# Designing an antibody Fv against a DUF2789 protein

The starting design is an antibody Fv that sits against helical and loop residues of its target, a DUF2789 domain-containing protein from Alteromonadaceae. All structures and outcomes here are computed predictions, not laboratory measurements.

Target: MLTENLEMKDLFLQLGLANDDESIETFISEHKGLEKSVKLEEAPFWTESQATFIRQSFFEDAEWTELIDQLDNRLR

Starting design: VH: EVQLVQSGGDLVQPGGSLRLSCAVSGFTVSDYFMTWVRQAPGRGLEWVSLISISGSTYYADSVKGRFTISRDNSKNTLYLQMNSLRVEDTAVYYCARLTFDAKAWAYLDYWGQGTLVTVSS VL: DIQMTQSPSALSASVGDRVTITCQASQDISSYLNWYQQKPGKAPKLLIYDASKLQTGVPSRFSGGGSGTDFTFTISSLQPEDIATYYCHQGLTARMTFGQGTKVELK

Predicted starting complex, target first:
């Protein structure tokens, strides 16, 4: 039984960000410490298109939601 | 001058099929999430289906597997194909545009005039 | 799914009365709640979005408030043309849900 599994590198590619392991860790390191009161989609470091993608993914309960939640946790 | 003009409502027997149409003007149907909402006689509003900008489709459990939402971008028209109709599907069906705003999220700012579907033997 | 519960299901009021309708969500929906007015035989009309923002052309006697799970809708001075059924609606998820409606009648 074969199921397509999305990874963090796929999410970064979708966001238009460099998606190698080092680039992902650098992004997280650069933006770590996001305050608990700030929703991920409202973070100041997103472009408008990136924020829109995140909001629409949560609205649709899309296949990306689990990875976005993982990223959110790591940024806090 | 946004308009949503509906057609295709009818009286059908249980088990029958019907396709509803919602011709839009003043915007492009594929630039917005589009929605079907129904209202049984004397009852409240019930969400039925949604199609996203990317073309992903979502259905209420009560219609899943029997109804199909679609759009034809060349005709600027939204459709609801209803199969295996049941008496409980009797309702006025509305199409509506869903505006997705960065700060306000989702709301239904424009509605069609509604079309009655009656399922009765 | 997120359940929306409106109260009351119906009310009668006189012209000039203040009317308040409440809506409760089964989980936190932030401010993503909308209010619609529906007159008999007509399509619903958006009055308020994002809990408290008035749609263009909506009279200022209409207002909304709340966040999280508890929301209110108020008509500060009821007019005869406000006789309608009012619905709350959560816009947080694609599987959107409406309250059961509140019918407002003249006394």
């Amino acid at each position: 039984m074969l199921t397509e599994n999305l990874e963090m590198k796929d999410l970064f590619l979708q966001l238009g960000l460099a998606n190698d392991d080092e680039s992902i860790e650098t992004f997280i390191s650069e933006h770590k410490g996001l305050e608990k009161s700030v929703k991920l989609e409202e973070a100041p470091f997103w472009t408008e298109s990136q924020a829109t993608f995140i909001r629409q993914s949560f609205f649709e309960d899309a296949e990306w939601t689990e990875l976005i939640d993982q990223l959110d946790n790591r940024l806090r | 001058e946004v308009q949503l003009v509906q057609s295709g409502g009818d009286l059908v027997q249980p088990g029958g099929s019907l396709r509803l149409s919602c011709a839009v003007s003043g915007f492009t149907v594929s630039d917005y999430f589009m929605t079907w909402v129904r209202q049984a006689p004397g009852r409240g509003l019930e969400w039925v289906s949604l199609i996203s900008i990317s073309g992903s489709t979502y259905y209420a459990d009560s219609v899943k597997g029997r109804f199909t939402i679609s759009r034809d971008n060349s005709k600027n028209t939204l459709y609801l194909q209803m199969n295996s109709l049941r008496v409980e599907d009797t309702a006025v069906y509305y199409c509506a545009r869903l505006t997705f705003d960065a700060k306000a999220w989702a709301y239904l700012d424009y509605w069609g005039q509604g079309t009655l579907v009656t399922v009765s033997s | 799914d997120i359940q929306m519960t409106q109260s009351p299901s119906a009310l009668s009021a006189s012209v000039g009365d203040r009317v308040t309708i409440t809506c409760q969500a089964s989980q936190d929906i932030s401010s993503y709640l909308n209010w619609y007015q529906q007159k008999p035989g007509k399509a619903p009309k958006l009055l308020i979005y994002d809990a408290s923002k008035l749609q263009t052309g909506v009279p200022s006697r209409f207002s909304g408030g709340g966040s999280g799970t508890d929301f209110t809708f108020t008509i500060s001075s009821l007019q005869p043309e406000d006789i309608a059924t009012y619905y709350c609606h959560q816009g947080l998820t694609a599987r959107m849900t409406f309250g059961q409606g509140t019918k407002v009648e003249l006394k």

Numbering is sequential along each chain. H: and L: mark heavy- and light-chain residues, and unprefixed residues are the target's.

The interface centres on Phe59, surrounded by H:Phe33, H:Leu98, H:Phe100, H:Trp105, H:Ala106 and L:Ala94. H:Phe100 and H:Trp105 also lie against Arg55, while H:Tyr58 hydrogen-bonds to Glu60 and L:Tyr32 to Lys39. Each candidate is built from and compared with the incumbent, the best design so far.

## Candidate 1

Would phenylalanine in place of H:Ala102, histidine in place of H:Ser52, aspartate in place of L:Ser30 and isoleucine in place of L:Ala94 outcompete the starting design?

No, this candidate is predicted to lose. L:Ala94 fits against Phe59 with a backbone hydrogen bond, while the other positions only graze the target. Larger side chains may crowd the interface, but there is no reliable pose to confirm this.

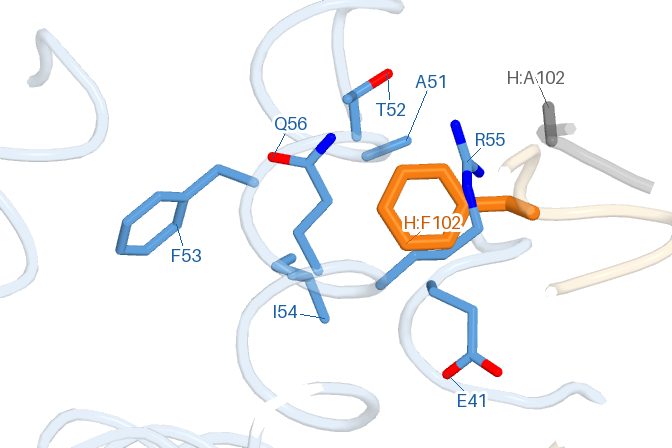
Phenylalanine (orange) in place of H:Ala102 (gray) is overlaid on the earlier pose, with target residues including Thr52 and Arg55 in blue. Throughout, dashed lines are the polar contacts of just the one model drawn; the description keeps to bonds found in a majority of the models.

## Candidate 2

Might valine in place of H:Ala104 weaken binding?

No, predicted binding is similar, and the incumbent stays. Alanine has no steady contact, whereas valine rests against Glu41 and Arg55, its backbone hydrogen-bonding to the latter. However, H:Trp105 loses Arg55 and Phe59, which may cancel the gains.

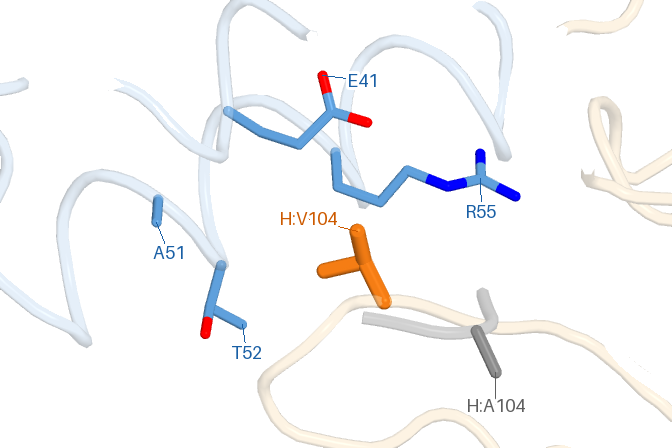
Valine in place of H:Ala104 appears near Glu41 and Arg55, with the old binder overlaid on the new pose.

## Candidate 3

If we put valine in place of L:Thr93, do we lose affinity?

No, computed affinity is about the same, so threonine stays. It only brushes Phe59, and valine is similar in size, though the candidate's pose is uncertain.

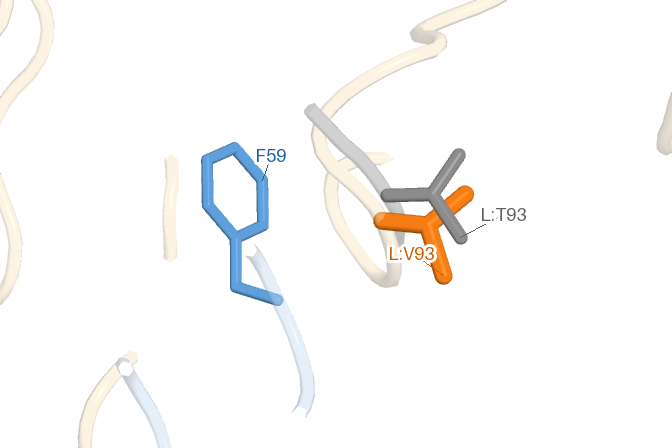
Valine in place of L:Thr93 is shown with Phe59.

## Candidate 4

What is expected of leucine in place of H:Phe33, tyrosine in place of H:Phe100, alanine in place of L:Ser30 and histidine in place of L:Tyr32?

Binding is predicted to be impaired. The substitutions alter both phenylalanines lying against Gln56 and Phe59, along with the tyrosine bonded to Lys39. No dependable pose emerges, and the cause cannot be isolated.

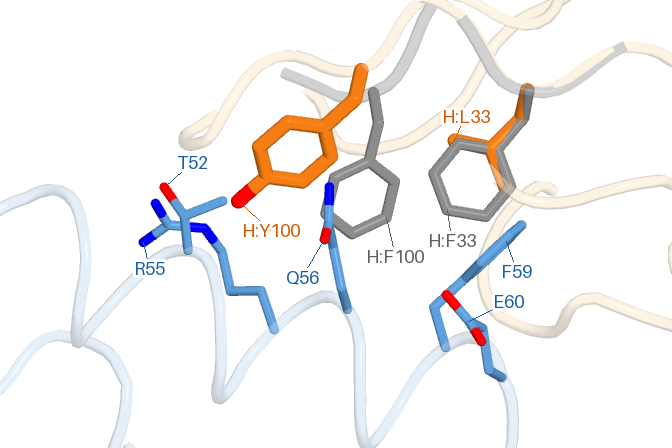
Tyrosine in place of H:Phe100 and leucine in place of H:Phe33 are overlaid on the earlier pose near Gln56 and Phe59.

## Candidate 5

Can I use histidine in place of H:Tyr58 without losing binding?

Yes, binding is expected to improve, and this becomes the incumbent. Like tyrosine, histidine lies against Glu60 and hydrogen-bonds to it, and H:Leu50 now reaches Phe59. The smaller polar ring may allow a closer fit.

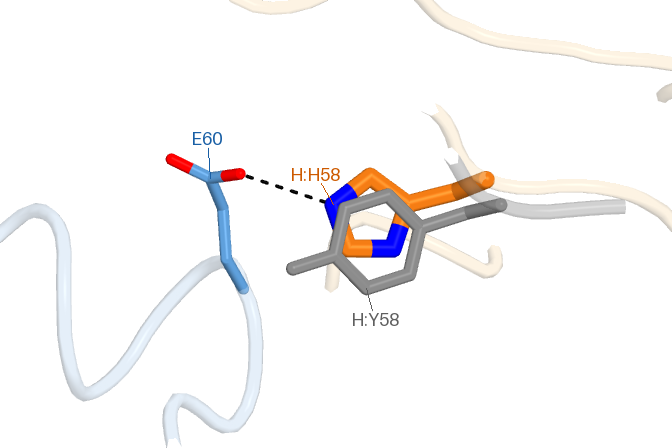
Histidine in place of H:Tyr58 is shown with Glu60.

## Candidate 6

Would tyrosine in place of H:Phe33, leucine in place of H:Ser56 and arginine in place of H:Phe100 outcompete the incumbent?

No, the prediction favors the incumbent. H:Tyr33 gains a hydrogen bond to Glu60, but H:His58 loses its own, and H:Arg100 gives up the ring's packing against Arg55, Gln56 and Phe59. A flexible, positive side chain probably suits this patch poorly, though it is not tested alone.

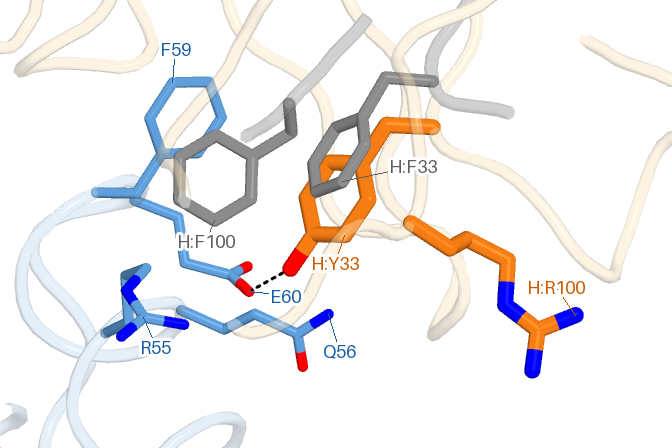
Tyrosine in place of H:Phe33 and arginine in place of H:Phe100 appear with Arg55, Phe59 and Glu60.

## Candidate 7

Might phenylalanine in place of H:Leu50, leucine in place of H:Phe100 and aspartate in place of L:Ser30 weaken binding?

Yes, much poorer binding is expected. Both heavy-chain positions line the pocket around Phe59, so enlarging one and shrinking the other may distort it. The new contacts cannot be modelled reliably.

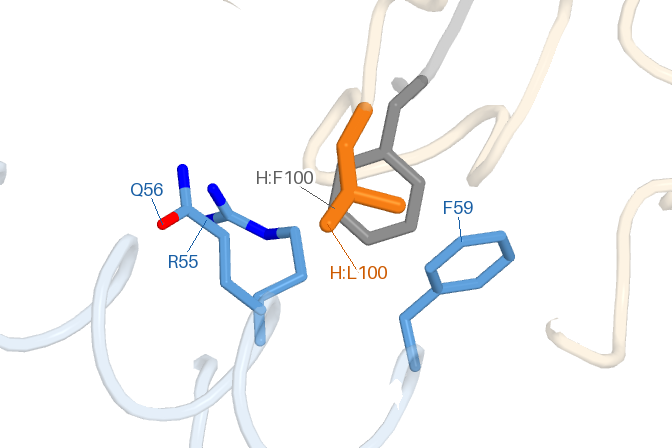
Leucine in place of H:Phe100 is shown with Arg55, Gln56 and Phe59.

## Candidate 8

Do we lose affinity with glycine in place of H:Lys103, aspartate in place of H:Trp105 and valine in place of L:Gly91?

No, predicted affinity rises, and all three carry forward. The pose shifts: the tryptophan's packing disappears, and neither new heavy-chain residue holds a steady contact. Instead, the L:Val91 backbone hydrogen-bonds to Arg55, L:Tyr32 rests against Arg55 and bonds to Glu41, and H:Ser52 takes over the Glu60 hydrogen bond from H:His58. The gain may come from this reseating as a whole.

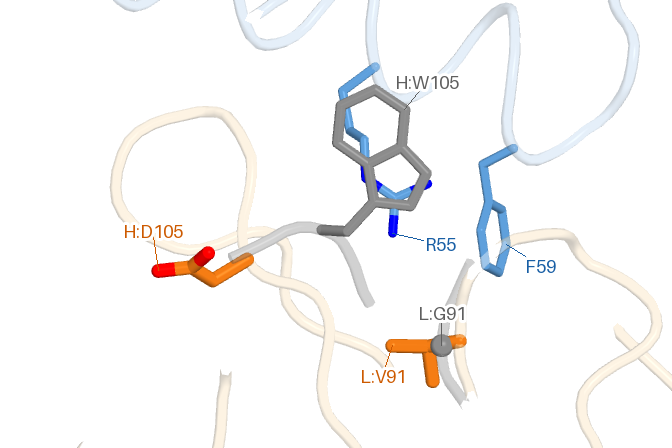
Aspartate in place of H:Trp105 and valine in place of L:Gly91 appear with Arg55 and Phe59, the old binder overlaid on the new pose.

## Candidate 9

What is the expected outcome of tyrosine in place of H:Gly103?

Modelled binding is comparable, and glycine stays. Neither residue steadily touches the target, which may explain the indifference.

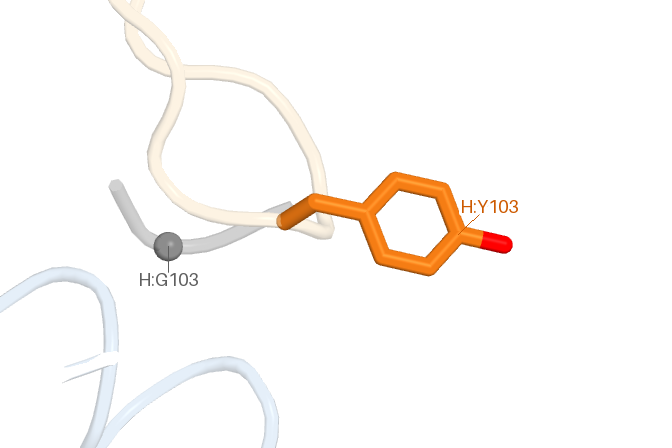
Tyrosine in place of H:Gly103 is shown with the old binder overlaid on the new pose and no target residue close enough to draw.

## Candidate 10

Can I order leucine in place of L:Tyr32 without worrying about binding?

No, predicted binding drops sharply, with no trustworthy pose. Tyrosine lies against Lys39 and Arg55 and hydrogen-bonds to Glu41. Leucine has neither a flat ring to support those long, positive side chains nor a hydroxyl for the carboxylate, which probably explains the loss.

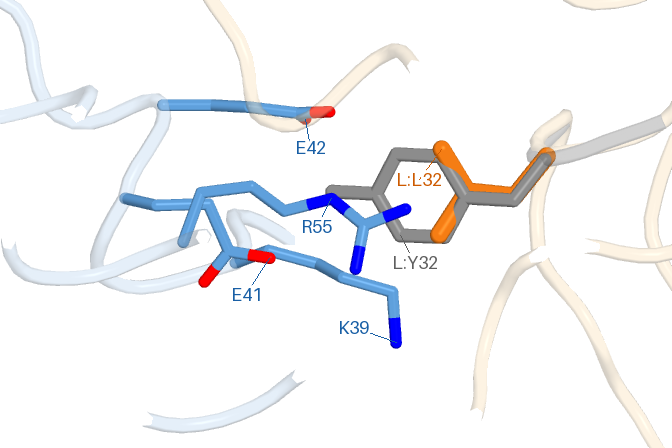
Leucine in place of L:Tyr32 is overlaid on the earlier pose near Lys39, Glu41 and Arg55.

## Candidate 11

Would tryptophan in place of H:Ile53, alanine in place of H:Ser56, isoleucine in place of L:Tyr32 and phenylalanine in place of L:Leu92 outcompete the incumbent?

No, it is predicted to lose heavily, and its pose is unresolved. Judging from candidate 10, removing the tyrosine could be enough. Added bulk near Gln56 and at L:Leu92, whose backbone bonds to Arg55, may contribute.

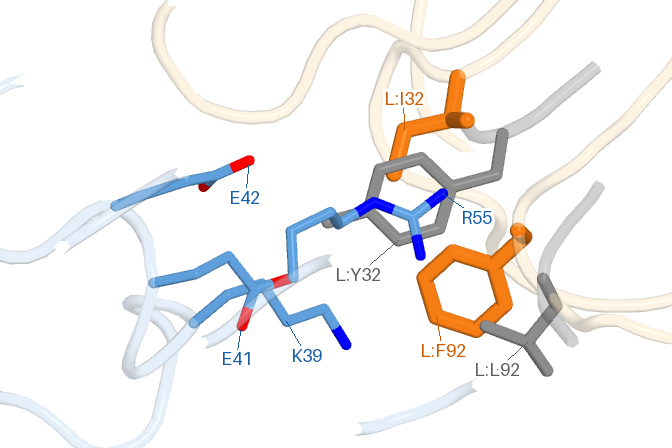
Isoleucine in place of L:Tyr32 and phenylalanine in place of L:Leu92 appear with Lys39, Glu41 and Arg55.

## Candidate 12

Might valine in place of H:Ala104 weaken the present incumbent?

No, better binding is expected, and valine is kept. It preserves alanine's backbone hydrogen bond to Arg55 and adds packing against Glu41, Ala51 and Arg55. The H:Gly103 backbone now bonds to Gln56, and H:Asp105 forms a salt bridge with Lys39, although H:Phe33 slips off Gln56.

The same substitution is neutral in candidate 2. It may pay off here because there are no H:Trp105 contacts left to sacrifice.

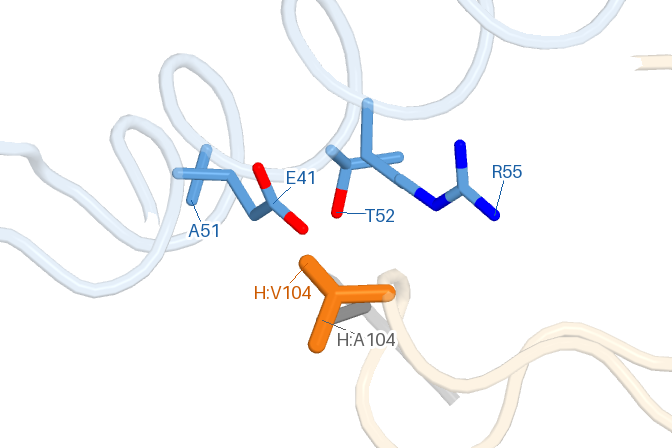
Valine in place of H:Ala104 is shown with Glu41, Ala51 and Arg55.

## Candidate 13

Do we lose affinity with aspartate in place of H:Ala102, threonine in place of L:Ser31, lysine in place of L:Leu92 and serine in place of L:Ala94?

No, computed affinity improves, and all four carry forward. L:Ser94 still touches Phe59, but its backbone hydrogen bond moves from Phe59 to Phe58. L:Thr31 keeps the bond to Lys39, and H:Asp102, like alanine, only grazes Thr52. L:Lys92 retains the backbone bond to Arg55 but loses leucine's contact with Phe58, and the H:Asp105 salt bridge disappears. These contacts do not readily explain the gain.

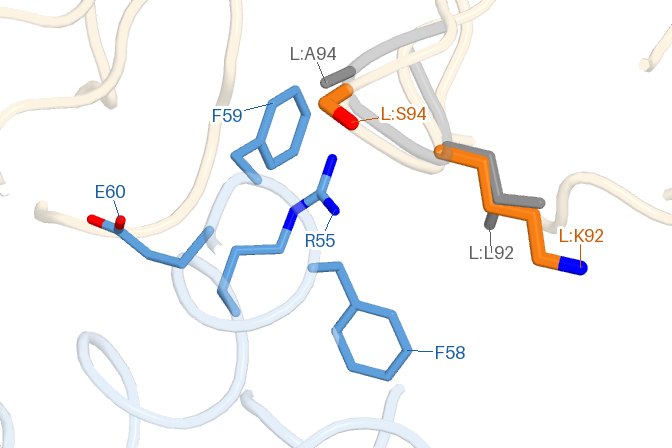
Lysine in place of L:Leu92 and serine in place of L:Ala94 appear with Arg55, Phe58 and Phe59.

## Candidate 14

What is expected of leucine in place of H:Phe33, lysine in place of H:Leu98, phenylalanine in place of H:Gly103 and aspartate in place of L:Thr93?

Predicted binding is severely impaired. H:Leu98 touches Phe59 and L:Thr93 touches Phe58, so the candidate may force charges against nonpolar rings. Without a credible pose, the other substitutions remain suspects too.

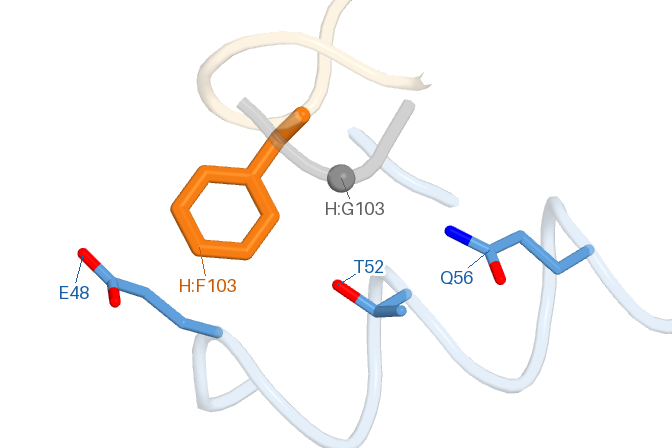
Phenylalanine in place of H:Gly103 is overlaid on the earlier pose near Glu48, Thr52 and Gln56.

## Candidate 15

Can I safely use tyrosine in place of H:Val104, lysine in place of L:Asp50 and phenylalanine in place of L:Ser94?

No, binding is expected to fall steeply. L:Asp50 forms a salt bridge with Lys39, so lysine there could introduce repulsion, even though it might suit nearby Glu42. The new rings may also overfill close-fitting sites, but the pose is too uncertain to tell.

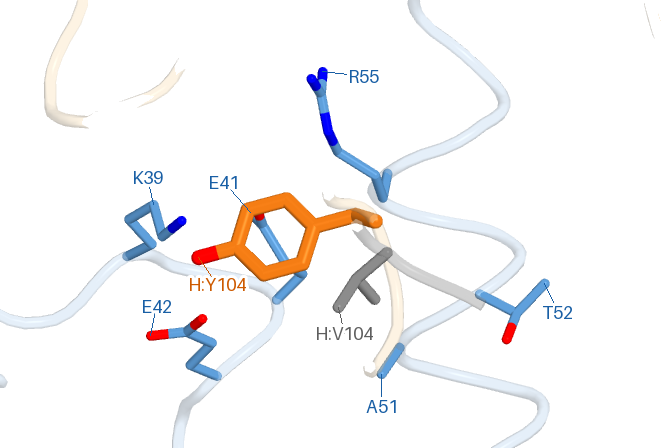
Tyrosine in place of H:Val104 is overlaid on the earlier pose near Glu41, Ala51 and Arg55.

## Which design comes out best?

Candidate 13 does, with far better predicted binding than the start. It carries H:His58, H:Asp102, H:Gly103, H:Val104, H:Asp105, L:Thr31, L:Val91, L:Lys92 and L:Ser94, and its interface is modelled with confidence.

Final design: VH: EVQLVQSGGDLVQPGGSLRLSCAVSGFTVSDYFMTWVRQAPGRGLEWVSLISISGSTHYADSVKGRFTISRDNSKNTLYLQMNSLRVEDTAVYYCARLTFDDGVDAYLDYWGQGTLVTVSS VL: DIQMTQSPSALSASVGDRVTITCQASQDISTYLNWYQQKPGKAPKLLIYDASKLQTGVPSRFSGGGSGTDFTFTISSLQPEDIATYYCHQVKTSRMTFGQGTKVELK

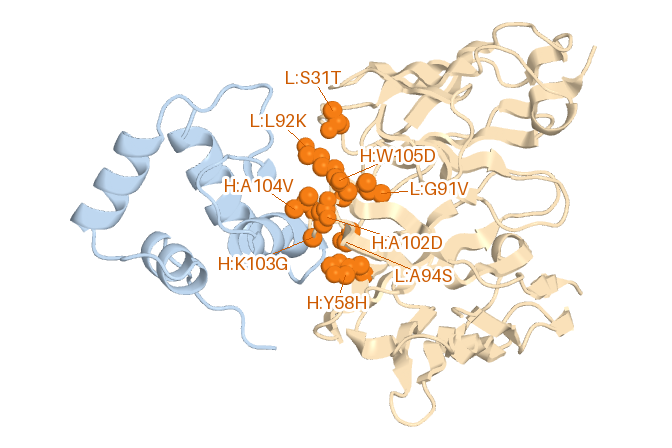
The final complex shows the target in pale blue and the binder in pale orange, with substituted side chains as orange spheres.

## What does this target want from a binder?

The predictions favor a nonpolar pocket for Phe59, built from aromatic H:Phe33 and H:Phe100 with H:Leu98 and L:Met96. Neighbouring Glu60 takes hydrogen bonds from small polar residues, H:Ser52, H:Ser54 and H:Ser56, and histidine is preferred to tyrosine beside it at H:58.

Around Lys39, Glu41 and Arg55, they favor the ring and hydroxyl of L:Tyr32 and, in the shifted pose, the compact branch of H:Val104. Backbone hydrogen bonds hold Arg55, while polar L:Thr31 and acidic L:Asp50 meet Lys39.

The clearest thing to avoid is an aliphatic replacement for L:Tyr32. Combined substitutions also argue, less directly, against replacing H:Phe100, putting charge into the Phe59 pocket, reversing the charge at L:50, or adding bulky side chains at L:94 and H:104.